User: The target is human BTB/POZ domain-containing protein 19 (BTBD19): MEPLGLVVHGKAEPFSAALRSLVNNPRYSDVCFVVGQERQEVFAHRCLLACRCNFFQRLLGTEPGPGVPSPVVLSTVPTEAFLAVLEFLYTNSVKLYRHSVLEVLTAAVEYGLEELRELCLQFVVKVLDVDLVCEALQVAVTFGLGQLQERCVAFIEAHSQEALRTRGFLELSAAALLPLLRSDKLCVDEAELVRAARSWARVGAAVLERPVAEVAAPVVKELRLALLAPAELSALEEQNRQEPLIPVEQIVEAWKCHALRRGDEARGAPCRRRRGTLPREHHRFLDLSFK

The starting design is an 81-residue minibinder: STILFVTIWASKHSPERIIAFAWEMAREYAEEGYEIWIRIYGGSPDMLREILEALKELLEKAGLKVEVEIKDGTIYIWARE

This is the structural model for those sequences.
Amino acid sequence: MEPLGLVVHGKAEPFSAALRSLVNNPRYSDVCFVVGQERQEVFAHRCLLACRCNFFQRLLGTEPGPGVPSPVVLSTVPTEAFLAVLEFLYTNSVKLYRHSVLEVLTAAVEYGLEELRELCLQFVVKVLDVDLVCEALQVAVTFGLGQLQERCVAFIEAHSQEALRTRGFLELSAAALLPLLRSDKLCVDEAELVRAARSWARVGAAVLERPVAEVAAPVVKELRLALLAPAELSALEEQNRQEPLIPVEQIVEAWKCHALRRGDEARGAPCRRRRGTLPREHHRFLDLSFK
Amino acid sequence: STILFVTIWASKHSPERIIAFAWEMAREYAEEGYEIWIRIYGGSPDMLREILEALKELLEKAGLKVEVEIKDGTIYIWARE
């Protein structure tokens, strides 16, 4: 018969406080990180990192060299986010803030920290607002975080006009913008959506150093040009001549829909009105069955 | 040996700027004996291929042994002496 044993526990808070005191502390440290664009030095302890994180186990290797710790350069992670990761690894706890949670989430994904990722995701959803949602959507799309992506899309669908006016919207990748433009639930008139797409493409053109039309090419087919009034479509043609955004063939197909007075099952693009928008006089031809 | 870990989001920069930045960082630290790890997230498949081919060529011409991988829209580059 094996002897009966009892597991006993000390107080968690003093234990956690002791380990927290080692975060960014050169005492007993055997690795130094140079973090972010400011190249901030951060001291750490290999045993704590490697036992808690497979990414750091691989990054740091199995044995330190003799003497002074050699710097490891982490080029882009902000210091605040990296310190949050260290605090979590050392203490299994971390305080999250709205201003930094997306960077902590990004680091958690990059370093393979599944629990921290889930904790960050719960926090992001809790603090989601119109000024954060597009950046959160970008992170979700970049890293394949499907639940966060769905929550961000739903939030934007409920706050469409405000969200489309944010800086975060203008900074979305094409891959992140596509789910929004494909949504029937987006509560934005199509003329306004075309203007938002042009603003988005101009910002992307400056950032990527590519023509506006090239930046817009992956997404423009999702614009439902048949929903534009004839005057709006004519204005789009003039704007397109001055600053190409949309292939002329797509504009021609929209004119064909107006001229033929048909619902667009014969066209290559959806012409369904977005559900949150009010019907406009010129939409009556688009809603008719084939005659 | 010591490691330089460079993380770049391709959606935030032109391919030319990504290549130039990664190359300048890698060259500087490789001269000091660093092993170079580069991750590039996002971007179209064509953009990622362009960046990968250019960086591999530059690093190999600099005399480094280069291993590369593309997985799930991410470029991974490891370069060492």
């Amino acid at each position: 018969m094996e002897p009966l044993g009892l597991v006993v526990h000390g107080k968690a808070e003093p234990f956690s406080a002791a380990l927290r005191s080692l975060v960014n502390n050169p005492r007993y440290s055997d690795v130094c990180f140079v973090v972010g664009q400011e190249r901030q030095e951060v001291f750490a302890h290999r045993c704590l990192l490697a036992c808690r994180c497979n990414f750091f186990q691989r990054l740091l290797g199995t044995e330190p060299g003799p003497g002074v710790p050699s710097p490891v350069v982490l080029s882009t992670v902000p210091t605040e986010a990296f310190l949050a990761v260290l605090e979590f690894l050392y203490t299994n706890s971390v305080k999250l803030y709205r201003h930094s949670v997306l960077e902590v989430l990004t680091a958690a994904v990059e370093y393979g920290l599944e629990e921290l990722r889930e904790l960050c995701l719960q926090f992001v959803v809790k603090v989601l607002d119109v000024d954060l949602v597009c950046e959160a959507l970008q992170v979700a799309v970049t890293f394949g975080l499907g639940q966060l992506q769905e929550r961000c899309v739903a939030f934007i669908e409920a706050h469409s006009q405000e969200a489309l006016r944010t800086r975060g919207f203008l900074e979305l990748s094409a891959a992140a913008l596509l789910p929004l433009l494909r949504s029937d639930k987006l509560c934005v008139d199509e003329a306004e959506l075309v203007r938002a797409a042009r603003s988005w493409a101009r910002v992307g053109a400056a950032v990527l150093e590519r023509p506006v039309a090239e930046v817009a090419a992956p997404v423009v087919k999702e614009l439902r040009l048949a929903l534009l009034a004839p005057a709006e479509l004519s204005a789009l043609e003039e704007q397109n001549r001055q600053e190409p955004l949309i292939p002329v063939e797509q504009i021609v197909e929209a004119w064909k829909c107006h001229a033929l007075r048909r619902g667009d099952e014969a066209r290559g693009a959806p012409c369904r009105r977005r559900r949150g928008t009010l019907p406009r006089e010129h939409h009556r031809f688009l809603d008719l069955s084939f005659k | 040996s010591t490691i330089l870990f460079v993380t770049i989001w391709a959606s935030k920069h032109s391919p030319e700027r990504i290549i130039a930045f990664a190359w300048e960082m890698a060259r500087e630290y490789a001269e000091e004996g660093y092993e170079i790890w580069i991750r590039i997230y996002g971007g179209s498949p064509d953009m990622l291929r362009e960046i990968l081919e250019a960086l591999k060529e530059l690093l190999e011409k600099a005399g480094l042994k280069v291993e590369v991988e593309i997985k799930d829209g991410t470029i991974y580059i490891w370069a060492r002496e």

Where does it sit?

Expert: Every structure and outcome here is computed, not measured. The binder's first strand pairs with the target backbone at Val73 and Ser75. Its second strand lies against target Leu59, Glu110 and Phe143, while its first helix reaches target Glu209 and Arg210. Each round mutates the best design so far, called the template.

User: What does L4A do in the first strand?

Expert: Predicted binding is far weaker. Binder Leu4 rests against target Val73, whereas the alanine variant has no reliable placement. A lone methyl group is probably too small here.

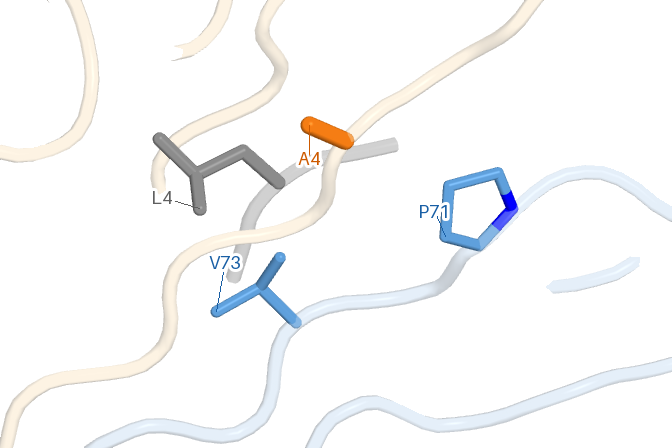
L4A near target Pro71 and Val73, with the old side chain gray, the new one orange and target residues blue. Throughout, dashed lines are the polar contacts of just the one model drawn; only those that persist from model to model count as bonds in the text.

User: And L4V?

Expert: It outperforms the start in silico and becomes the template. Valine keeps the contact with target Val73, and binder Trp37 gains one with target Phe55. Valine's preference for strands may steady the pairing edge.

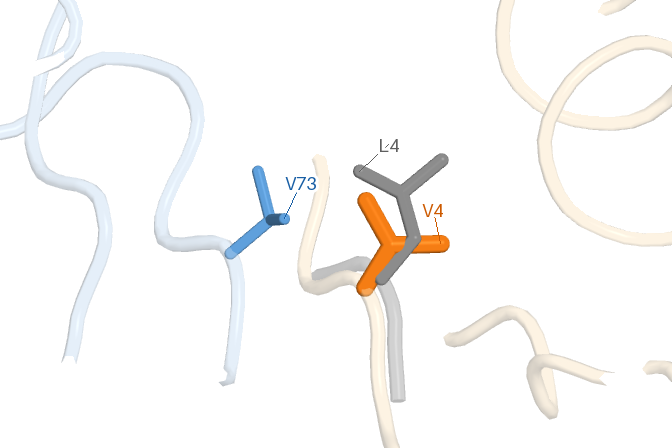
L4V beside target Val73.

User: How does V6T fare, further along that strand?

Expert: It is expected to reduce affinity sharply. Binder Val6 touches target Ser75; with threonine, no dependable complex emerges. The two side chains are similar in shape, so the polar hydroxyl is the likely problem.

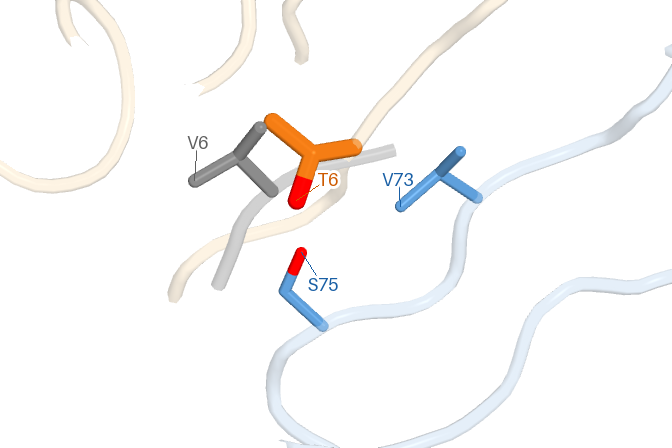
V6T with target Val73 and Ser75.

User: What about its neighbor, with F5T?

Expert: This variant underperforms badly in silico. Binder Phe5 nestles against target Phe55 and Leu74 while its backbone hydrogen-bonds to Val73 and Ser75. Threonine could offer the same backbone bonds, yet the binder's placement becomes uncertain, suggesting that the ring acts as an anchor.

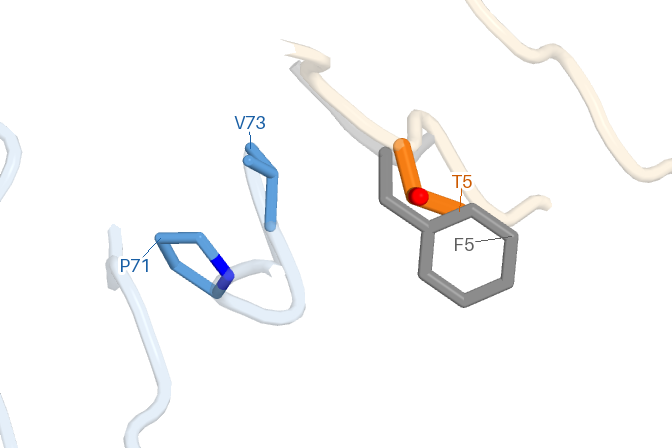
F5T near target Pro71 and Val73, with the old binder laid onto the new pose.

User: What happens with V6I?

Expert: Predicted binding is stronger, and the mutation joins L4V in the template. Isoleucine only grazes target Ser75, which valine contacted, so its own contacts do not explain the gain. Binder Tyr34 now meets target Val73, perhaps because the larger hydrophobic side chain adjusts the binder's packing.

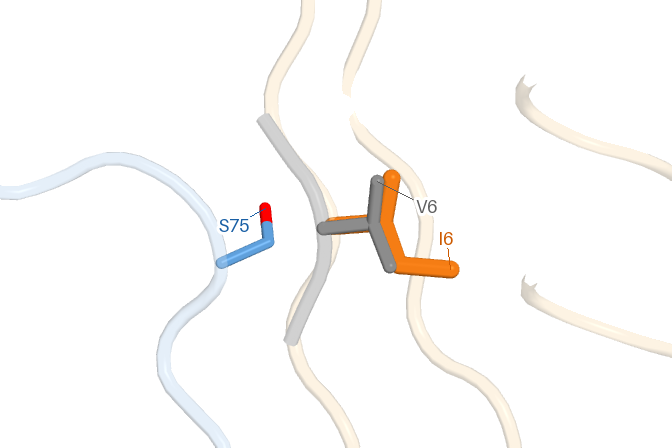
V6I beside target Ser75.

User: And E16M, in the first helix?

Expert: A large loss of affinity is expected. Binder Glu16 forms a salt bridge with target Arg210, which uncharged methionine cannot replace. The variant finds no convincing position, so that charge pair probably helps secure the helix.

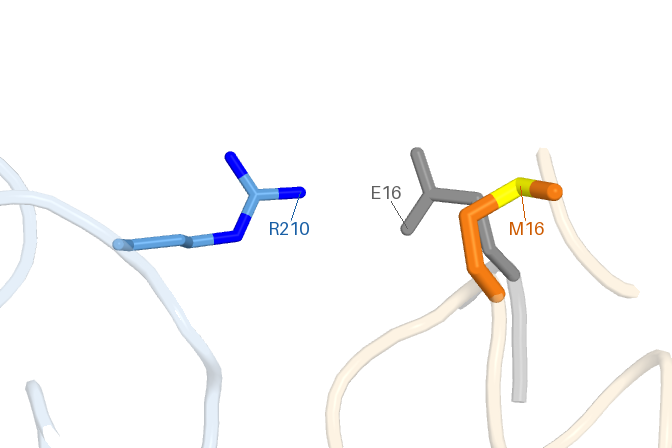
E16M beside target Arg210.

User: What if S11F, in the loop after the first strand, comes with R17N in the helix?

Expert: Together they make predicted binding much weaker. In the template, binder Ser11 touches target Ser173, and binder Arg17 forms a salt bridge with target Glu209. The variant cannot be placed reliably. The lost charge, the added bulk or both could be responsible.

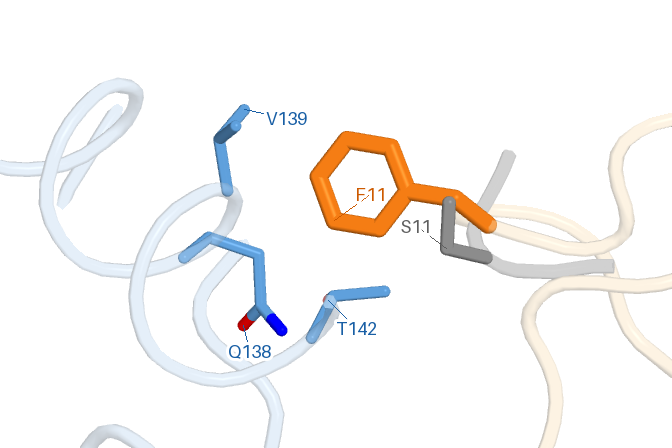
S11F near target Gln138, Val139 and Thr142, with the old binder overlaid on the new pose.

User: Back in the first strand, what does W9M do?

Expert: It falls far below the template in silico. Binder Trp9 lies against target Val139, Thr142 and Phe143. With methionine the binder docks differently, and this residue meets target Phe55, Glu110 and Ser75 instead. The broad indole ring seems to hold an arrangement that a slim, flexible chain cannot.

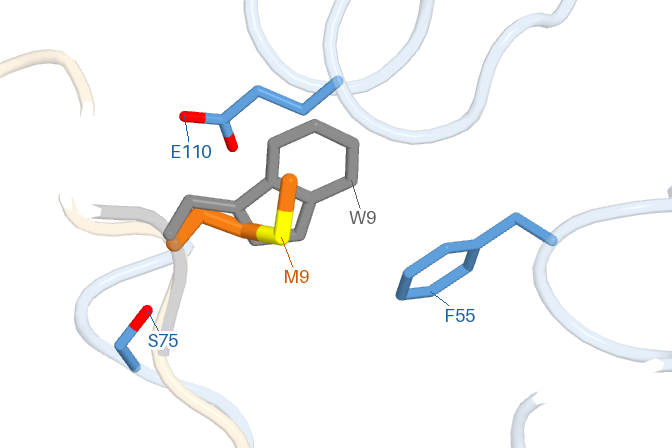
W9M with target Phe55, Ser75 and Glu110, the old binder superimposed on the new pose.

User: How about T7N in the first strand with W37F in the second?

Expert: The pair is expected to reduce affinity greatly. Binder Thr7 hydrogen-bonds to target Ser75 and Thr76, and binder Trp37 covers target Phe55, Arg58 and Leu59. In the variant's altered pose, binder Asn7 makes the backbone bonds formerly made by Phe5, and binder Phe37 moves to target Thr62 and Pro64. The strand pairing appears to slip, though neither mutation can be blamed alone.

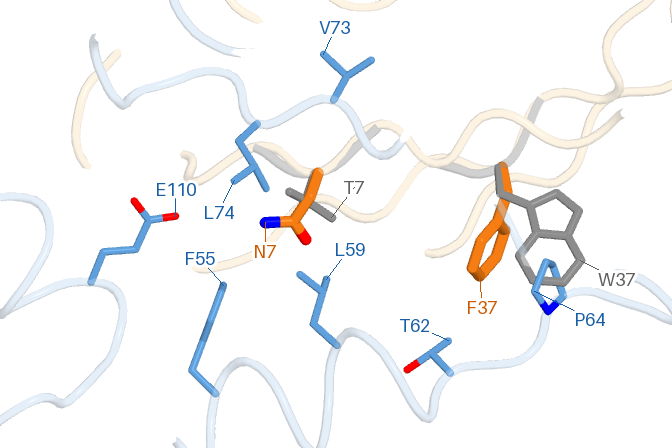
T7N and W37F near target Phe55, Leu59, Thr62, Pro64 and Val73, with the old binder laid onto the new pose.

User: What comes of I6L with S11Y?

Expert: Predicted binding is far weaker. The template's Ile6 brushes target Ser75 and its Ser11 touches target Ser173, but the variant yields no trustworthy complex. Leucine may suit the strand less well, or tyrosine may fit the loop poorly; this round cannot separate them.

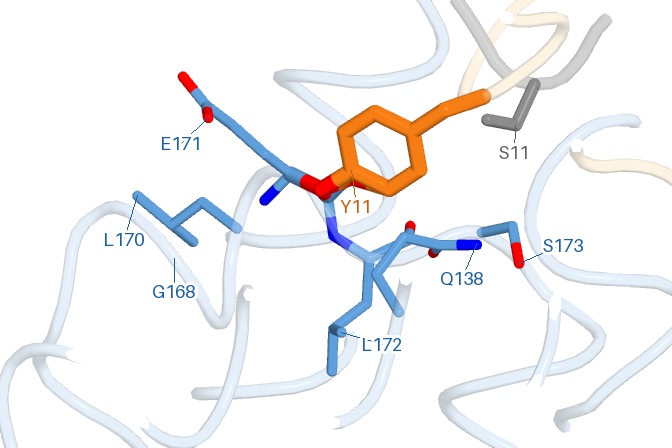
S11Y near target Gln138, Glu171, Leu172 and Ser173.

User: And T7R with S11W?

Expert: This combination outperforms the template in silico, and both mutations are carried forward. Binder Arg7 keeps the hydrogen bonds to target Ser75 and Thr76 and adds a salt bridge with Glu110. Binder Trp11 retains target Ser173 and also reaches Gln138 and Thr142. Elsewhere, binder Phe5 and Trp9 gain contacts with target Glu110 and Thr106, respectively. Charge pairing and wider coverage may both help, but their shares are unknown.

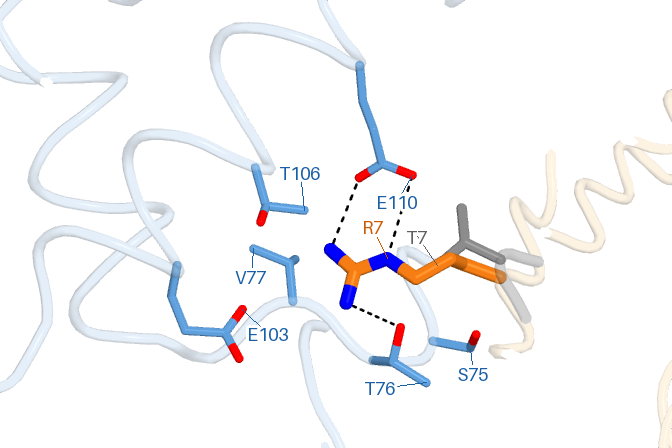
T7R with target Ser75, Thr76, Thr106 and Glu110.

User: What does V4F change?

Expert: Predicted binding is about the same, so the template keeps Val4. Phenylalanine touches target Ser75 as well as Val73, and binder Arg7 rearranges its hydrogen bonds, losing the one to Ser75. The position seems to accept strand-favoring hydrophobic residues of quite different sizes.

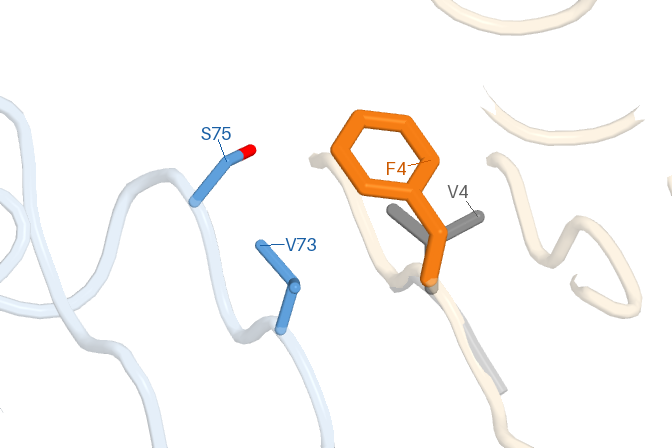
V4F beside target Val73 and Ser75.

User: How does R7I compare?

Expert: It underperforms heavily in silico. Isoleucine cannot form arginine's salt bridge with target Glu110 or its hydrogen bond to Thr76. The binder shifts, bringing Ile7 against target Leu59 and Leu74. Arginine's polar contacts plausibly help keep the strand in register.

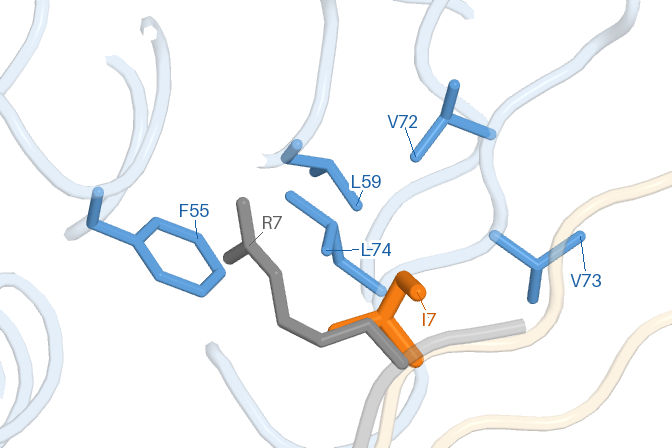
R7I near target Leu59, Val73 and Leu74, with the old binder overlaid on the new pose.

User: And S14L, just before the first helix?

Expert: Expected affinity is essentially unchanged, and serine stays. Binder Ser14 touches target Leu208 and hydrogen-bonds to Glu209, whereas leucine leans on target Arg210. Binder Arg17 also loses its packing against Glu209. The gains and losses may roughly cancel.

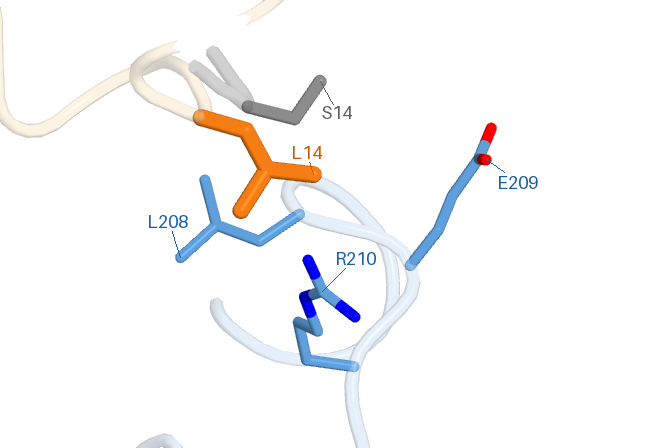
S14L with target Leu208, Glu209 and Arg210.

User: Which design is best overall?

Expert: The one carrying L4V, V6I, T7R and S11W, whose modelled interface is confident and whose predicted binding is far stronger than the start's: STIVFIRIWAWKHSPERIIAFAWEMAREYAEEGYEIWIRIYGGSPDMLREILEALKELLEKAGLKVEVEIKDGTIYIWARE

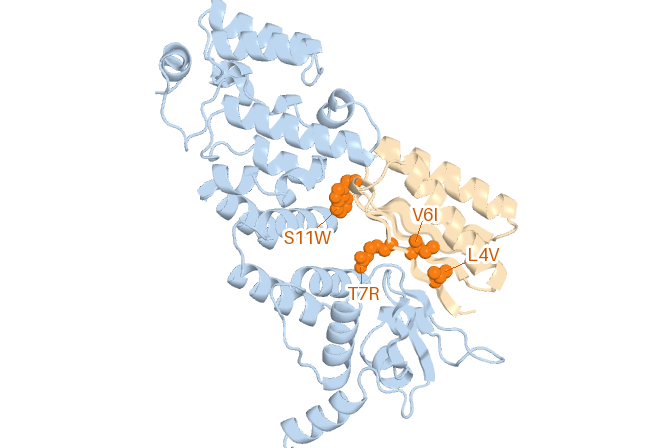
The final complex, with the target pale blue, the binder pale orange and side chains that differ from the start as orange spheres.

User: So what does this target want from a binder?

Expert: The predictions favor a strand paired with target Val73 and Ser75, carrying valine or phenylalanine at binder position 4, phenylalanine at 5 and isoleucine at 6. They also favor binder Arg7 facing target Glu110, binder Trp9 against target Phe143, and binder Glu16 paired with target Arg210.

Binder Trp11, Arg17 and Trp37 extend the modelled interface, although their positions change only in double mutations, so their individual value is less certain. Position 14 accepts serine or leucine.

The predictions argue against shrinking binder position 4 to alanine, putting threonine at 5 or 6, replacing the ring at 9 with methionine, or trading the charge at 7 or 16 for a hydrophobic side chain.